A nanobody against the ribonuclease P protein of Porphyromonas macacae

A phenylalanine stood on one helix of the target, the protein component of ribonuclease P from Porphyromonas macacae. Its ring lay beside several strands, in a site bordered by lysines and arginines. The binder was a nanobody with an aspartate-rich CDR3, its third binding loop. All structures and changes in binding described here came from computer prediction, and none was measured in a laboratory.

Target sequence: MEPDKSPNTLTKAERLYLRDEIKDLFSNGKSFITYPLRVVYLLSDTPLQGVRCRIMVAVPKKRFKRAVKRNRIKRLIRESYRKNKHSWIAYLENNNKFAKVAFTMVGENLPDYKTIENAIKKTLYKIETQTLE

Starting nanobody: QVQLQESGGGLVQAGGSLRLSCAASGSDDEIFDEGWYRQAPGKEREFVATIFRNGTTNYADSVKGRFTISRDNAKNTVYLQMNSLKPEDTAVYYCAVNAESDDDDDDLDFYWGQGTQVTVSS

Backbone model:
């Protein structure tokens, strides 16, 4: 029996869309690449309303001019995060931290789900292990 | 649109120094951060250093203490001072900029330069 419905988007509370929060992330965050994604993240003690982590997903129009392709890539990233966020959220709760994360598609070719999922898993692991330093 | 021009690459002996420059021109888009990435033959592109709007810097572990990123806002230019160079630093170095999109979709623009070769001989 398969699930009745699997959402392809995040809840509004889990999305990073407010301009001041985006500017805070890009002013104070740390960055790295887990190809084909560029990651900028910020761990802080400042609470987010109702959630431990907000994410944004960007697919540059200059690289992917067709909206169908951009939306497919955005869905791949969001679905991969949604399916793989459990231990990451638990990590944040156990350490009483809050996070903002931006994923930007910097790869040149349309990715498949496995490629994106591997990048997301590596990203979350890398953020968790960097905070133990 | 942002256009990036890297310079300063070349051949240097191990233990030496190089200073890379990246001049940005064209667009008045809001730049969130600027950085340097590198790609050695047969390897994926990797992060080297970034500088954010407030001057905060971030470095890859492999270059901490040896490389310094800085920005001259008057010249709209970012520098990477590379000291104590090792053969494993040999790569094409790319300047990159993350900027607010000029579109209404809340997208970010991410630009790569063309790259500059750094070769460190033993």

Numbering ran sequentially along each chain, without an antibody scheme, making that phenylalanine the target's Phe26. Each candidate carried replacements in the nanobody and was compared with the working design, the best found up to then.

With Asp107→Gln + Phe110→Asn, predicted binding was weaker. In CDR3, Asp107 had formed a salt bridge with target Lys74, and Phe110 had rested against target Val106. The candidate could not be placed reliably, so its new contacts were unknown. Losing either the charge or the hydrophobic ring could have been responsible.

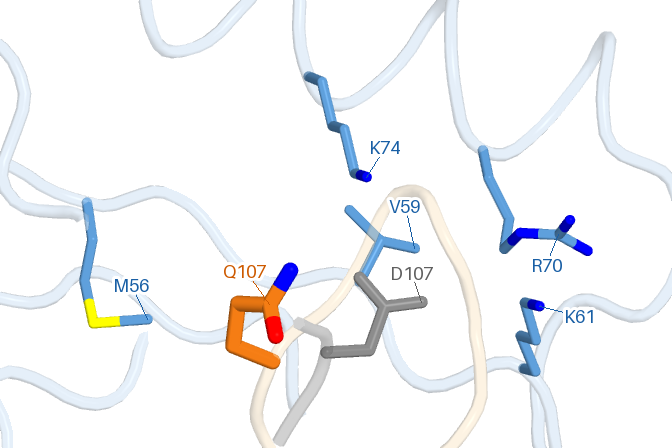
Asp107→Gln is overlaid on the earlier pose near target Met56, Lys61 and Lys74, with the old side chain gray, the new one orange and target residues blue. Here and below, any dashes link polar atoms that lie close in one sampled model; the description keeps to bonds found in a majority of the models.

Asn98→Glu + Asp105→Thr + Asp107→Tyr ranked lower. Within CDR3, Asn98 had lain against target Phe26, while Asp105 had no consistent partner. No dependable structure emerged. Placing a charge beside a nonpolar ring may have been costly, as may giving up the acid that paired with target Lys74.

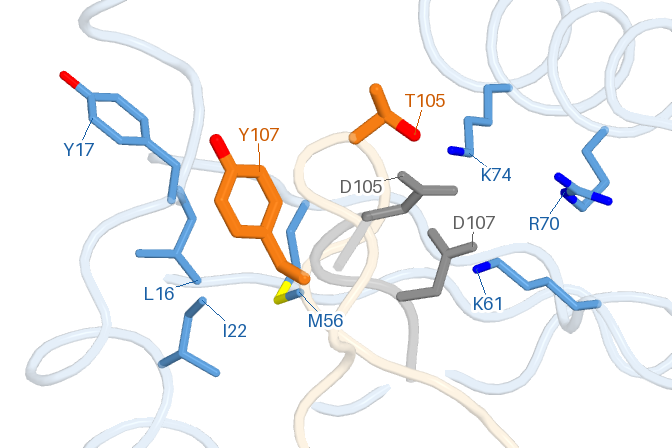
Asp107→Tyr and Asp105→Thr are shown with target Tyr17, Met56, Lys61 and Lys74.

Computed binding went down with Phe32→Glu + Tyr111→Phe. Phe32, in CDR1, had nestled against target Ile22 and Phe26, whereas Tyr111, in CDR3, only grazed target Lys62. The new pose was uncertain, but a carboxylate, which needs water or polar partners, would be expected to suit that hydrophobic patch poorly.

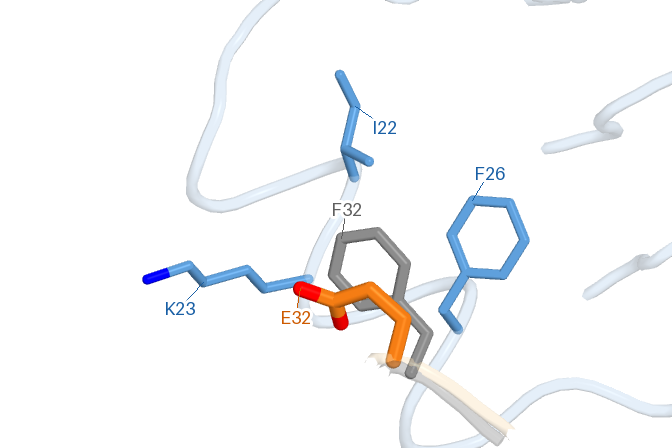
Phe32→Glu is shown with target Ile22, Lys23 and Phe26.

Phe32→Tyr + Phe52→Tyr gave weaker predicted binding and no reliable pose. Phe52, in CDR2, had lightly touched target Phe26, Gly29, Lys30 and Val40. Each replacement added only a hydroxyl, so one or both rings may have lacked the room or the hydrogen-bond partner for it.

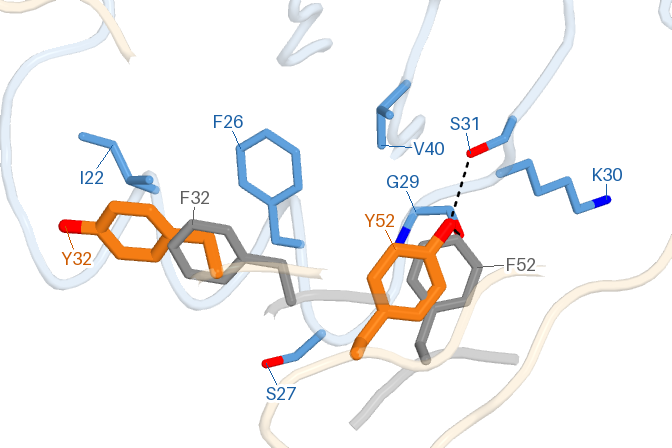
Phe52→Tyr and Phe32→Tyr are shown with target Ile22, Phe26, Gly29 and Val40.

The candidate carrying Asp33→Lys + Asp109→Glu ranked lower. Asp33, in CDR1, had paired with target Arg38, and Asp109, in CDR3, had no regular contact. The arrangement of the new complex was unresolved, but lysine would have brought a positive charge toward the arginine, plausibly turning attraction into repulsion.

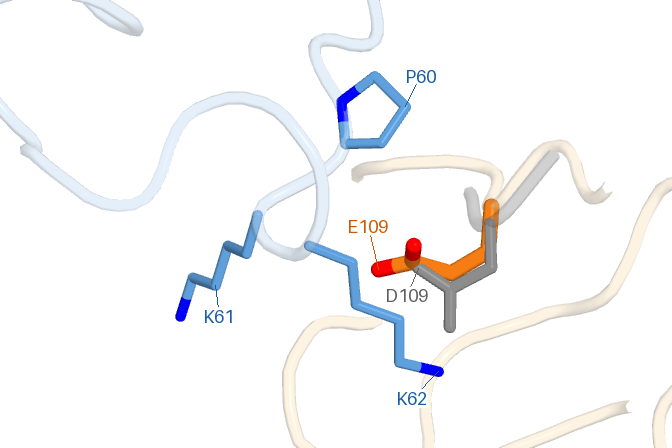
Asp109→Glu is overlaid on the earlier pose beside target Pro60, Lys61 and Lys62.

For Glu30→Trp + Asp33→Tyr, computed binding went down. These CDR1 acids had formed salt bridges with target Arg19 and Arg38, respectively. Aromatic rings can stack on arginine but cannot balance its charge, a possible reason for the decline, although there was no trustworthy pose to inspect. The starting nanobody remained the working design.

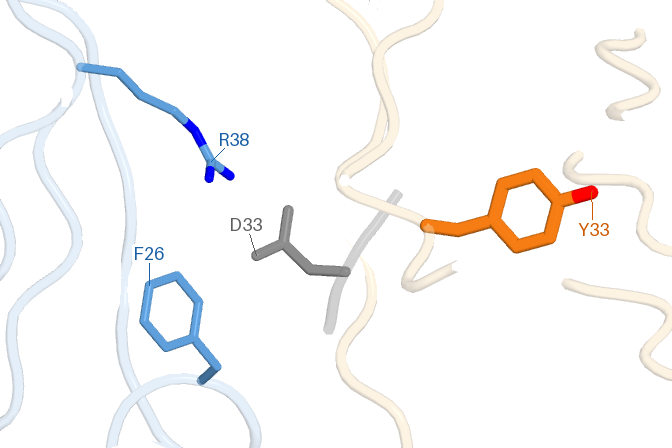
Asp33→Tyr is overlaid on the earlier pose beside target Phe26 and Arg38.

Arg53→Thr + Thr56→Ile left predicted binding about the same. In CDR2, Arg53 had sat close to the like charge of target Lys23, and Thr56 had no stable contact. Thr53 merely brushed target Phe26 and Ser27, and Ile56 brushed target Ser27 and Asn28. The nanobody's Arg45 gained a salt bridge with target Glu108, yet neither that nor removing the like charge brought a net benefit, and the candidate was not kept.

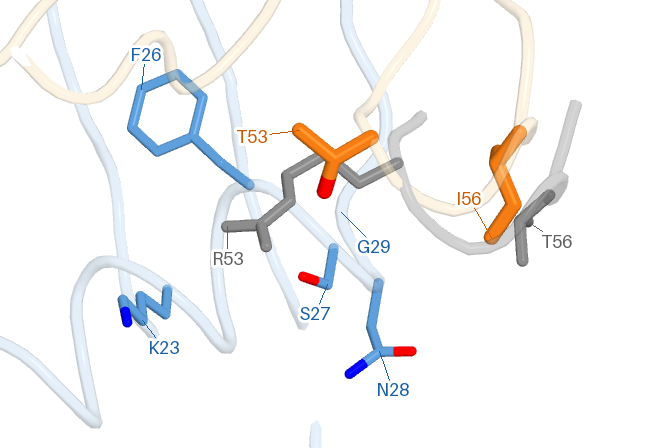
Arg53→Thr and Thr56→Ile are shown with target Lys23, Phe26, Ser27 and Asn28.

Arg53→Met + Thr56→Arg ranked higher and became the working design. Met53 settled against target Phe26, while Arg56 made only glancing contact with target Gly29 and Lys30. The comparison with threonine suggested that position 53 benefited from a nonpolar side chain able to reach the ring, though the accompanying replacement at 56 prevented firm attribution.

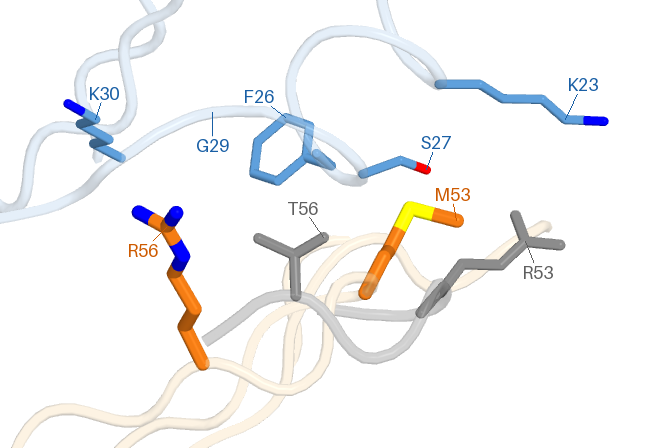
Arg53→Met and Thr56→Arg are shown with target Lys23, Phe26, Gly29 and Lys30.

Predicted binding was much stronger with Asp33→Glu + Asn54→Arg + Arg56→Gly, and all three were carried forward. Glu33 kept the aspartate's contact with target Phe26 and its salt bridge with target Arg38. In CDR2, Arg54 still leaned on target Ser27 but lacked the asparagine's hydrogen bond to that backbone, and Gly56 had no lasting contact.

The gains appeared elsewhere. The nanobody's Phe47 and Thr50 engaged target Arg38, and its Gln39 hydrogen-bonded to target Glu108, although its Asp103 stopped packing against target Lys61. A longer acid or a more flexible loop may have let the nanobody settle differently, but no single replacement could be credited.

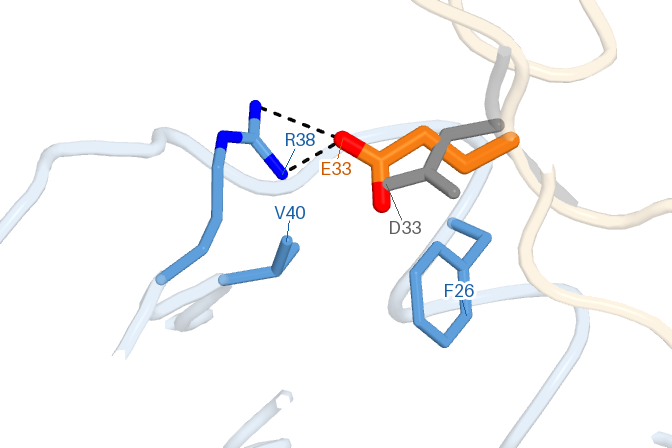
Asp33→Glu is shown with target Phe26, Arg38 and Val40.

Arg54→Tyr + Asp104→Glu ranked far lower. In the new working design, Arg54 lay against target Ser27, and Asp104 of CDR3 paired with target Lys74. The candidate had no well-defined pose. A rigid ring may have fitted poorly at 54, or the longer acid may have misplaced its charge.

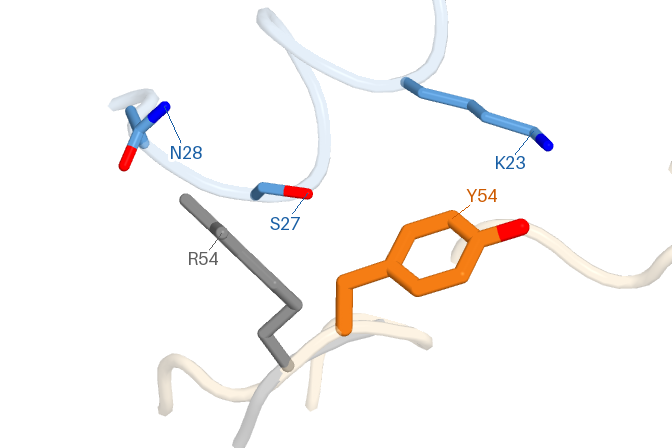
Arg54→Tyr is shown with target Lys23, Ser27 and Asn28.

Computed binding went down sharply with Glu30→His + Phe52→Leu + Asp106→Tyr. Glu30 had bridged target Arg19 and Lys23, whereas His30 only packed against and hydrogen-bonded to the arginine. Leu52 kept target Phe26 and reached Ser27 but lost Gly29 and Val40. In CDR3, Tyr106 retained contact with target Tyr17 but gave up the aspartate's salt bridge with target Arg15. The link from Asp104 to target Lys74 also vanished, so lost charge pairing probably contributed.

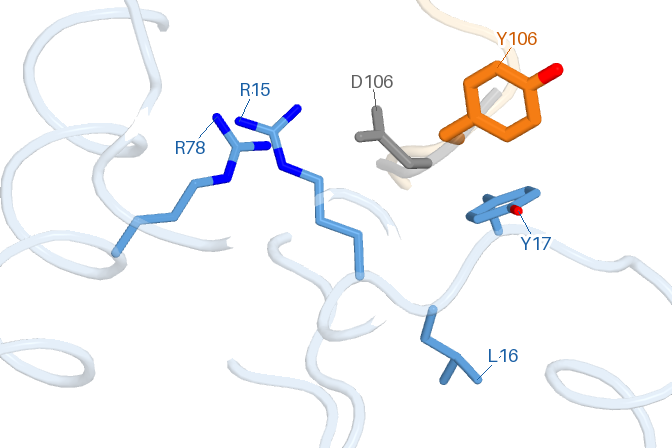
Asp106→Tyr is shown with target Arg15, Leu16, Tyr17 and Arg78.

Glu30→Trp + Met53→Phe made predicted binding much weaker. Trp30 lay against target Lys23 but formed neither of the glutamate's salt bridges. Phe53 touched target Lys23 and Phe26, as methionine had, but lost the backbone hydrogen bond to Phe26. CDR3 contacts also shifted, with Asp106 leaving target Arg15 and Tyr17 and replacing Asp104 as the partner of target Lys74. The missing acid and the added bulk were both plausible causes.

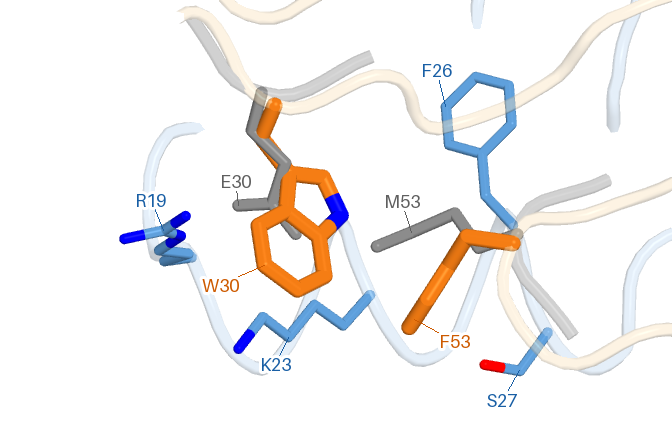
Met53→Phe and Glu30→Trp are shown with target Arg19, Lys23, Phe26 and Ser27.

The combination Asn58→Val + Asp107→Tyr ranked much lower. Asn58, in CDR2, had hydrogen-bonded to target Ser31, which the nonpolar valine scarcely reached. Asp107 had paired with both Lys74 and Arg78 of the target, while Tyr107 instead hydrogen-bonded to target Lys12 and rested on target Tyr17. Around target Arg38, the nanobody's Tyr37 gained a hydrogen bond as Thr50 lost one. The new contacts apparently did not compensate for those surrendered.

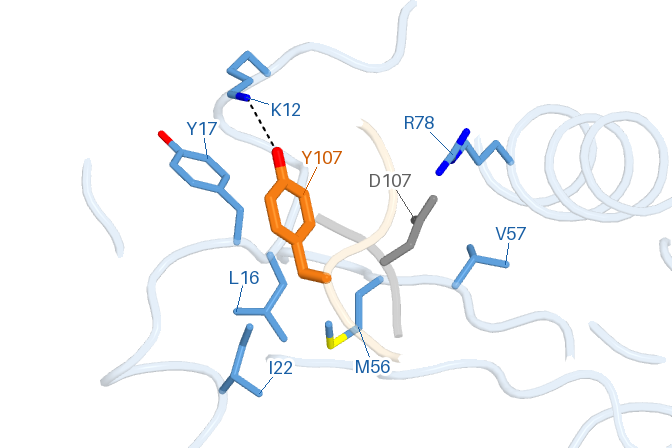
Asp107→Tyr is shown with target Lys12, Tyr17, Met56 and Arg78.

With Asp109→Glu + Tyr111→His, computed binding went down steeply. In the working design, both original residues lay against target Lys61, with Asp109 forming a salt bridge. Glu109 preserved these interactions, but His111 lost consistent contact. Tyrosine's larger ring may have supported the lysine's hydrocarbon stem, though this small difference in contacts did not fully explain so large a drop.

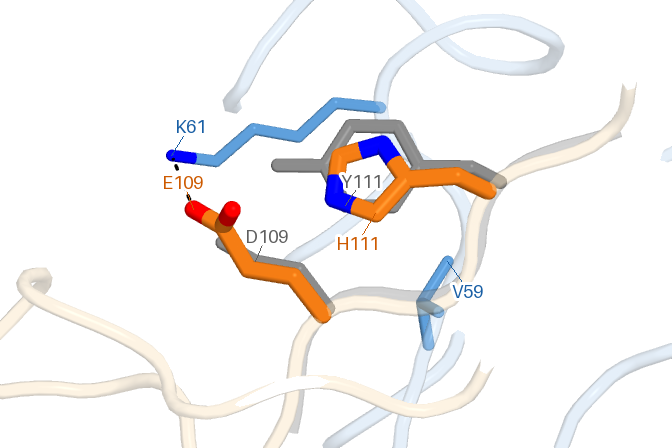
Asp109→Glu and Tyr111→His are shown with target Val59 and Lys61.

Met53→Ile + Asn58→Glu ranked higher and was adopted. Ile53 kept both the packing and the backbone hydrogen bond with target Phe26, while exchanging target Lys23 for Ser27. Glu58 hydrogen-bonded to both the side chain and backbone of target Ser31 and lay against target Lys30. The nanobody's Phe32 also reached target Lys23, although Thr50 lost its hydrogen bond to target Arg38 and Phe52 left target Gly29. The fuller polar contact at 58 may have helped, but its effect was not separated from isoleucine's.

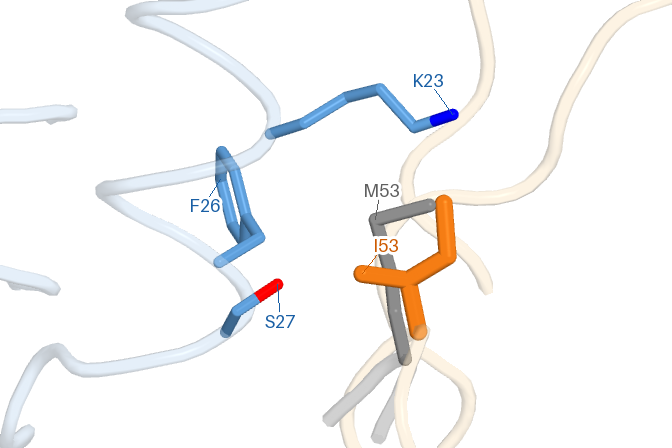
Met53→Ile is shown with target Lys23, Phe26 and Ser27.

That candidate was the best overall, with a confidently modelled interface and much stronger predicted binding than the start. Its net replacements were Asp33→Glu + Arg53→Ile + Asn54→Arg + Thr56→Gly + Asn58→Glu.

Final nanobody: QVQLQESGGGLVQAGGSLRLSCAASGSDDEIFEEGWYRQAPGKEREFVATIFIRGGTEYADSVKGRFTISRDNAKNTVYLQMNSLKPEDTAVYYCAVNAESDDDDDDLDFYWGQGTQVTVSS

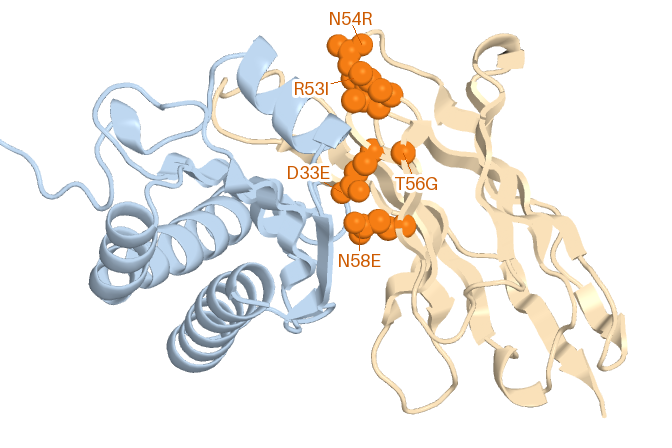
The whole final complex is shown with the target pale blue, the nanobody pale orange and the side chains that differ from the start as orange spheres.

The predictions favored a hydrophobic center ringed by acids, although every candidate combined replacements, so individual preferences remained inferences. At the center, the nanobody's Phe32, Phe52, Leu108 and a medium-sized nonpolar residue at 53 surrounded target Phe26. Phe110 covered target Ala58, Pro60 and Val106, and it and Leu108 made backbone hydrogen bonds along the adjoining target segment.

Around this center, the favored designs kept Glu30 for target Arg19 and Lys23, an acid at 33 for target Arg38, Asp106 for target Arg15, and Asp107 for target Lys74 and Arg78. Asp103, Asp109 and Tyr111 gathered around target Lys61. In CDR2, the best design offered Arg54 to target Ser27 and a hydrogen-bond acceptor at 58 to target Ser31, and needed no side chain at 56. The predictions argued against neutralizing or reversing the paired acids, exchanging them for aromatic rings, adding polarity to the central phenylalanines, or giving up Tyr111.